# Mutating a minibinder, one side chain at a time

The target is a ChsH2 C-terminal OB-fold domain-containing protein from Ferroplasma.

Target sequence: MAGKKLMKIDPAVVEWNYNTEYRHSYAQDSPFFIALGKNKLLGSRCPECGYKYGTYRKYCMYCGAETEDIELPLKGKIHSFTTCYYSGESFRNDVPFTLVLVEFPGIDSLFMSRLYADDTGKIKIGMDIIAKFKKFQDFTVNDVYFVLE

Starting minibinder: MRFEEIVEAIQKSFSDDELREFARYYKGSDISDPSESRRDSKERLVIAVIMIIAYESDDFFFRRFLLQ

The two are predicted to dock like this:
């Protein structure tokens, strides 16, 4: 039942929850966001079990140990993608946009980002993509994005 | 819970119609090329829905949970 609740979200409710949750989580994730300003993509490695996270986290989900920061490769492959052509009221001006799950060499889990391509019809699972960084930081996860290589 | 386990749980809990209706908010008819290769098509739809939910929440904790 939890999965159905997660999937039936009013866009306006999502937007309000974003503002609240962002303020609560920022301190733990500061290294990730600071690194984006230095054109680096940080992941995490558990020193106990060796698991390497593509989405930064302070503590290992398996061991509970405090993780070590690792610098992720900027080049990855498309694991999955979706291009959204329609939006609800809250995001009407953002369409179309493409979301991607990035798979990095040597990294055990995925990273979600925006993918920009001149022709979205050519996007395929397994294609090479490379990270780019915004010149002016908003200090959000969208400060990094990916393009086809 | 691993990303693959979350995907599987959602596949078992929701019909294609339910997933497509939820995805309609950001729905492109072009959800990861849902070509007719059976189970792979539903898996891709589920992954697309997960990405949409994670993006809509804009919550780094939530992304972290879903993508591990």

All structures and binding outcomes here are computed rather than measured.

## Leucine in place of Phe22

With leucine in place of the binder's Phe22, predicted binding is essentially unchanged. This helix 2 position trades contact with the target's Ile9 for its Leu6, apparently an even hydrophobic exchange. The starting design remains the running best.

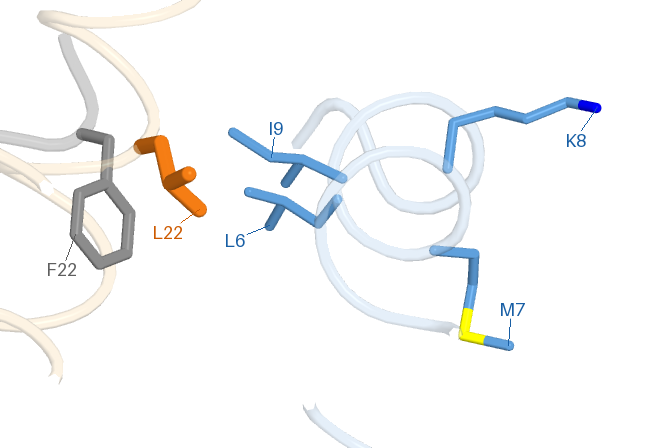
Leucine (orange) in place of the binder's Phe22 (gray), with target residues Leu6 through Ile9 in blue. The close-ups each come from a single predicted structure, whose polar contacts are dashed; the description keeps to bonds found in a majority of the models.

## Glutamate in place of Gly28

Our screen predicts that glutamate in place of Gly28 leaves binding about the same. The loop glycine skims the target's Tyr85; in a shifted pose, glutamate only grazes its Tyr86 and Ser87. The mutation is not kept.

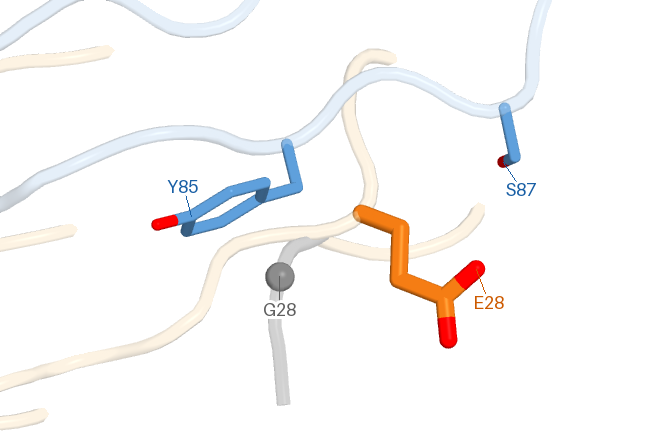
Glutamate in place of Gly28 near target Tyr85 and Ser87, with the old binder overlaid on the new pose.

## Phenylalanine in place of Leu19

For phenylalanine in place of Leu19, the computed call is neutral. Neither side chain makes steady target contact from helix 2. The pose shifts and adds contacts elsewhere, including binder Phe14 against target Lys8, without evident benefit. Leu19 stays.

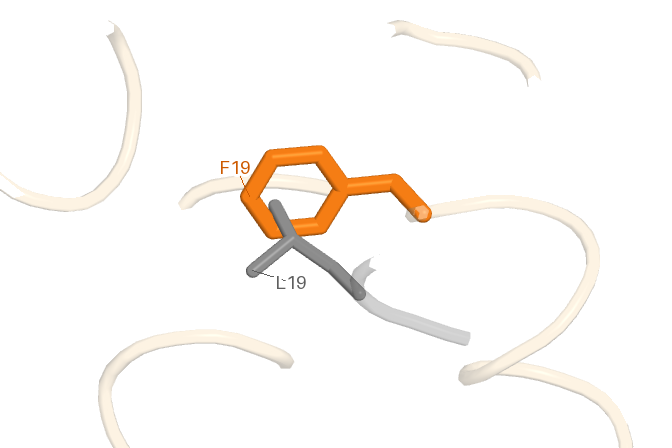
Phenylalanine in place of Leu19, with the old binder overlaid on the new pose.

## Alanine in place of Phe61

Predicted binding improves with alanine in place of Phe61. In helix 4, phenylalanine lies against the target's Ser25, whereas alanine meets its Tyr22. The binder resettles, bringing its Phe62 onto target Tyr18 and its Phe65 onto target Val14 and Asn17. Removing bulk may let these neighbors fit better. This mutant becomes the running best.

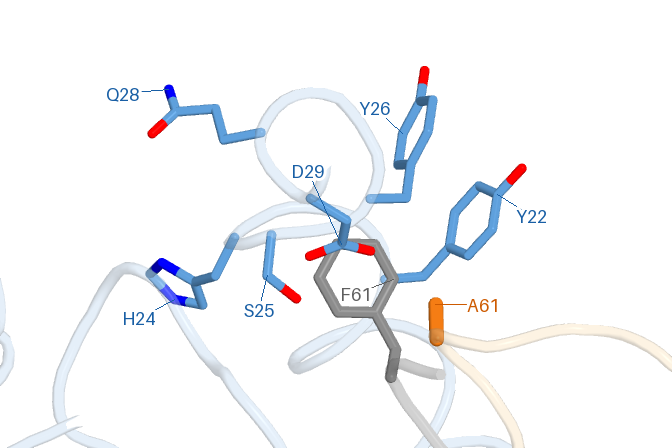
Alanine in place of Phe61, near target Tyr22, Ser25 and Asp29.

## Methionine in place of Phe3

Methionine in place of Phe3 is predicted to weaken binding greatly. The helix 1 ring rests on the target's Leu101 and Leu110, while methionine finds no lasting partner. A flexible chain seems a poor substitute for a rigid nonpolar ring here, and Phe3 stays.

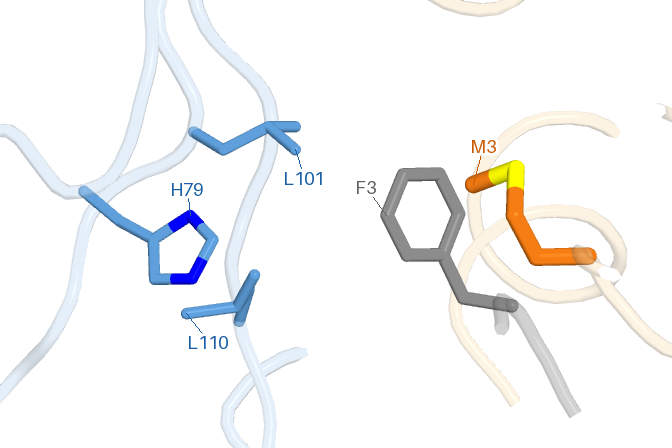
Methionine in place of Phe3, with target His79, Leu101 and Leu110.

## Tryptophan in place of Tyr55

Tryptophan in place of Tyr55 receives a favorable prediction. From helix 3, both rings contact the target's Phe97, Leu99, Met112 and Arg114. Tryptophan gives up tyrosine's hydrogen bond to that arginine and its contact with target Phe91, but the broader ring may cover this largely nonpolar patch better. It joins Ala61 in the running best.

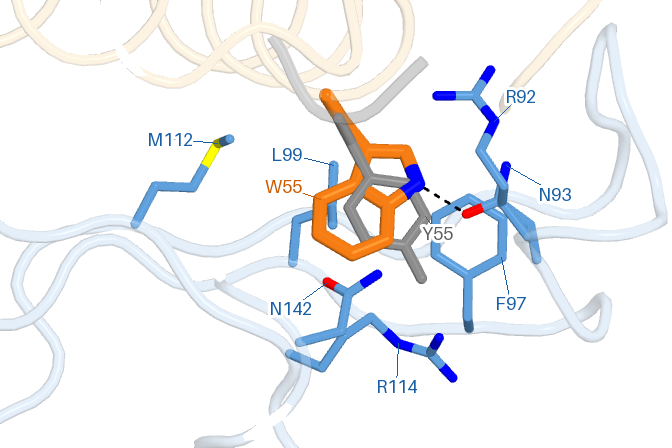
Tryptophan in place of Tyr55, among target Phe97, Leu99, Met112 and Arg114.

## Glutamate in place of Arg64

Modelled binding falls sharply with glutamate in place of Arg64. This helix 4 arginine forms a salt bridge with the target's Asp29 and a hydrogen bond to its Tyr56 backbone, despite the like charge of target Arg57 nearby. Glutamate pairs with Arg57 instead, losing both bonds, and binder Phe60 loses some packing. The original pairing appears more valuable than relief from repulsion, so Arg64 stays.

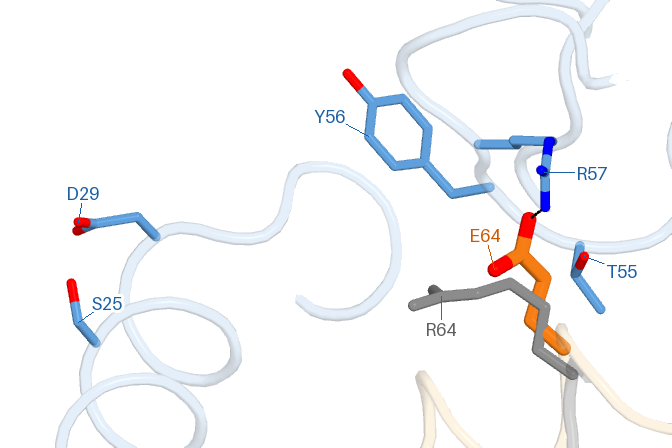
Glutamate in place of Arg64, with target Asp29, Tyr56 and Arg57.

## Isoleucine in place of Tyr26

The screen predicts weaker binding for isoleucine in place of Tyr26. The helix 2 tyrosine leans on the target's Ser87 and makes backbone-to-backbone hydrogen bonds with its Tyr85 and Tyr86. Isoleucine merely brushes Tyr86, suggesting that the side chain helps position the backbone. The mutation is dropped.

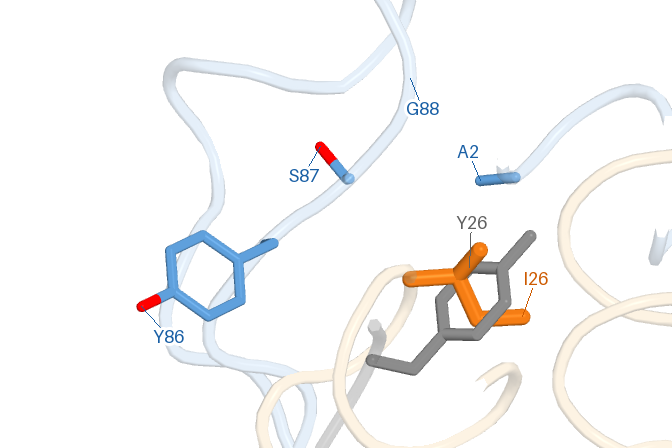
Isoleucine in place of Tyr26, beside target Tyr86, Ser87 and Gly88.

## Tyrosine in place of Phe3

For tyrosine in place of Phe3, the computed call is strongly unfavorable. The ring still meets the target's Leu101 and Leu110, but the pose shifts and binder Tyr26 loses its backbone bond to target Tyr86. A hydroxyl may be hard to accommodate beside the leucines. Phenylalanine is retained.

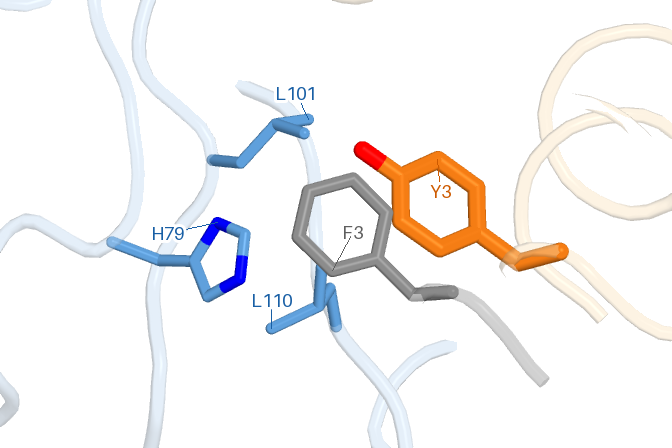
Tyrosine in place of Phe3, with target His79, Leu101 and Leu110.

## Serine in place of Trp55

Predicted binding is greatly reduced with serine in place of Trp55. The mutant cannot be reliably placed on the target, so its contacts are unknown. Small, polar serine presumably cannot replace a ring spanning the target's Phe97, Leu99, Met112 and Arg114. Trp55 stays.

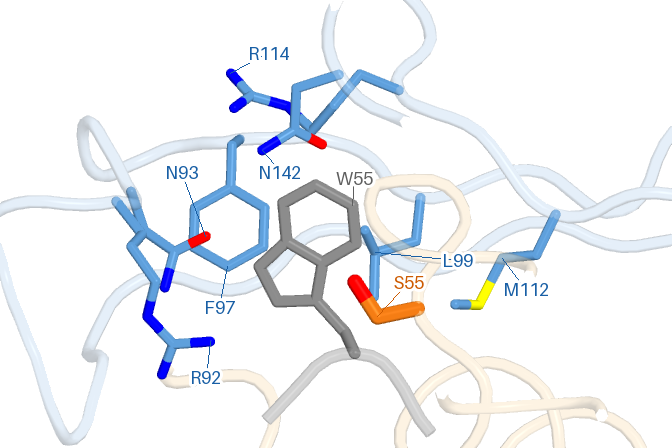
Serine in place of Trp55, overlaid on the earlier pose near target Phe97, Leu99, Met112 and Arg114.

## Tyrosine in place of Gly28

Tyrosine in place of Gly28 is predicted to weaken binding. In the running best, glycine grazes the target's Thr83, while tyrosine settles against its Tyr86. The contacts do not explain the decline, though the loop may benefit from glycine's flexibility. Gly28 stays.

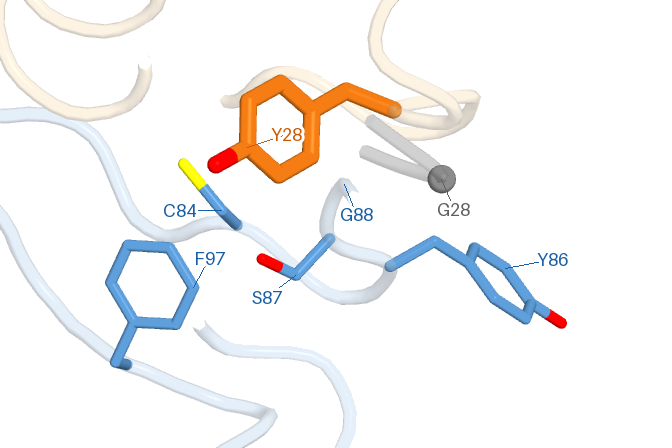
Tyrosine in place of Gly28 near target Cys84, Tyr86 and Ser87, with the old binder overlaid on the new pose.

## Glutamine in place of Lys27

Glutamine in place of Lys27 receives a neutral prediction. The helix 2 lysine skims the target from Thr82 to Tyr85, and glutamine hydrogen-bonds to Thr82. Elsewhere, binder Arg63 loses its packing against target Met112, possibly offsetting the gain. The running best stands.

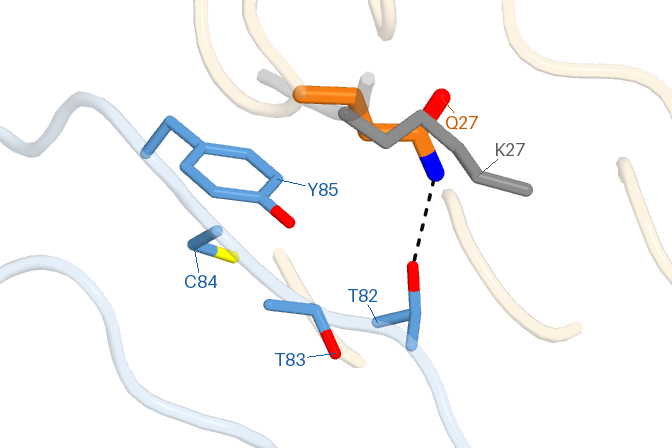
Glutamine in place of Lys27, alongside target Thr82 through Tyr85.

## Glycine in place of Tyr26

Modelled binding declines with glycine in place of Tyr26. The backbone bonds to the target's Tyr85 and Tyr86 disappear, as does contact with its Ser87. As with isoleucine, the backbone seems to need the ring's support, so Tyr26 stays.

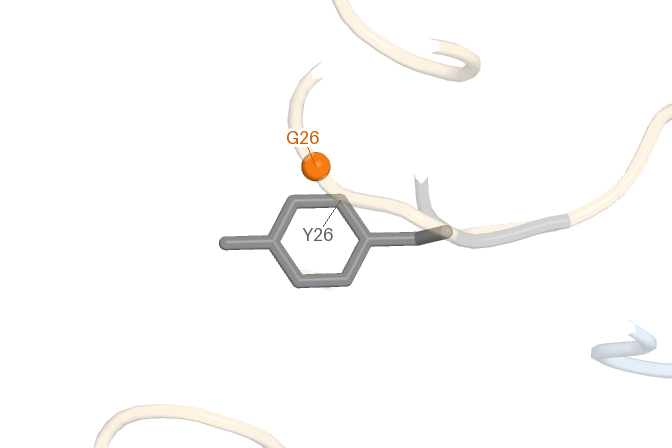
Glycine in place of Tyr26, with the old binder overlaid on the new pose.

## Leucine in place of Met51

The screen predicts that leucine in place of Met51 weakens binding. From helix 3, methionine reaches across the target's strands, touching Ser80 through Thr82, Leu99 through Leu101, and Met112. Leucine keeps most of these but misses Ser80 and Val100, probably because it is shorter and branched. Met51 is retained.

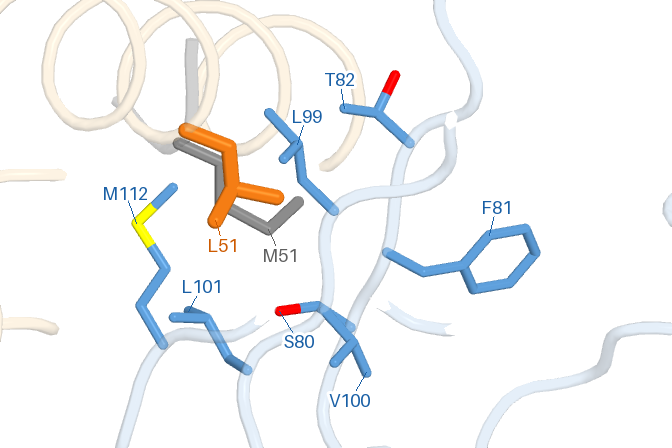
Leucine in place of Met51, with target Ser80 through Thr82, Leu99 through Leu101, and Met112.

## Glutamine in place of Leu67

For glutamine in place of Leu67, the computed call is strongly unfavorable. The helix 4 leucine touches the target's Leu101 and Met112. Glutamine keeps Met112 and hydrogen-bonds to its backbone, but loses Leu101. That bond apparently cannot repay the lost hydrophobic packing, and the mutation is dropped.

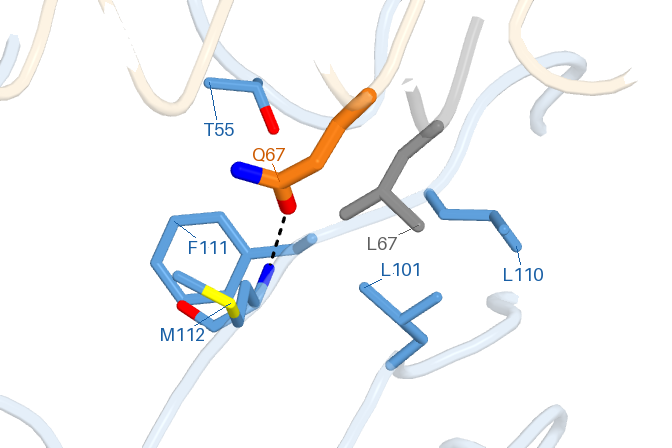
Glutamine in place of Leu67, near target Leu101, Leu110 and Met112.

## Phenylalanine in place of Leu67

Predicted binding improves with phenylalanine in place of Leu67. The ring keeps the target's Leu101 and Met112 and adds its Leu110, while the residue's backbone gains hydrogen bonds to target Ser109 and Leu110. A larger nonpolar side chain likely fills this site more fully. The mutation joins Ala61 and Trp55 in the running best.

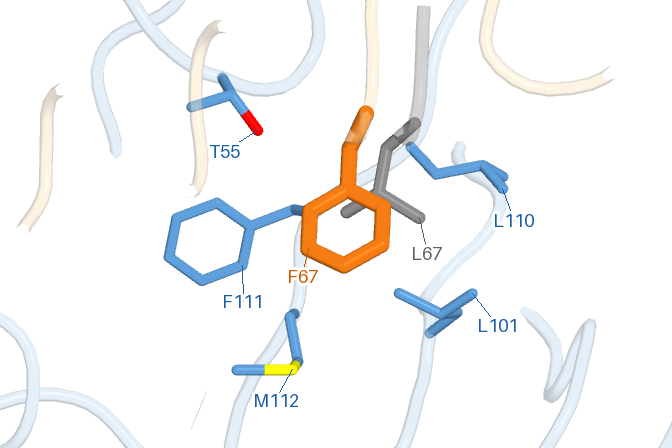
Phenylalanine in place of Leu67, near target Leu101, Leu110 and Met112.

## Glutamate in place of Tyr25

Glutamate in place of Tyr25 is predicted to leave binding about the same. The helix 2 tyrosine rests against the target's Tyr86, which glutamate hardly reaches, so this packing seems to contribute little. The mutation is not kept.

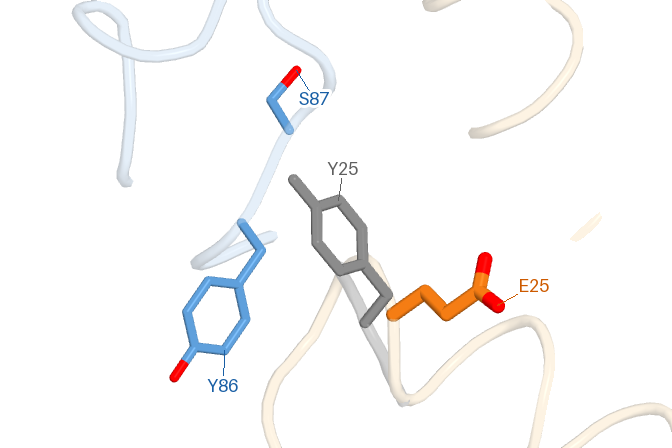
Glutamate in place of Tyr25, beside target Tyr86 and Ser87.

## The final design

The overall best carries alanine in place of Phe61, tryptophan in place of Tyr55 and phenylalanine in place of Leu67. It is predicted to bind far better than the starting design, with a confidently modelled interface.

Final sequence: MRFEEIVEAIQKSFSDDELREFARYYKGSDISDPSESRRDSKERLVIAVIMIIAWESDDFAFRRFLFQ

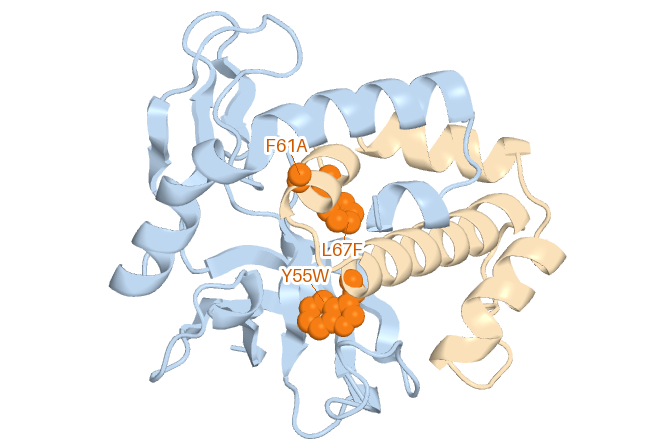
The final complex, with the target pale blue, the binder pale orange and the mutated side chains as orange spheres.

## What this target wants from a binder

The predictions favor well-fitted hydrophobic side chains over the target's strands, around its Leu99, Leu101, Leu110 and Met112. On the binder, that means phenylalanine at positions 3 and 67, methionine's reach at 51 and tryptophan's broad ring at 55. They also favor tyrosine at 26 for the backbone pairing, arginine at 64 opposite the target's Asp29, and a small residue at 61. Binder Phe60 is extensively packed too, though untested by mutation.

The models disfavor serine at binder position 55, glutamine at 67, charge reversal at 64, isoleucine or glycine at 26, and tyrosine at 28. Even conservative swaps at 3 and 51 are costly, whereas positions 19, 22, 25 and 27 tolerate the mutations tried. At the hydrophobic center, avoid trading packing for a hydrogen bond: the predictions favor keeping the nonpolar surface covered.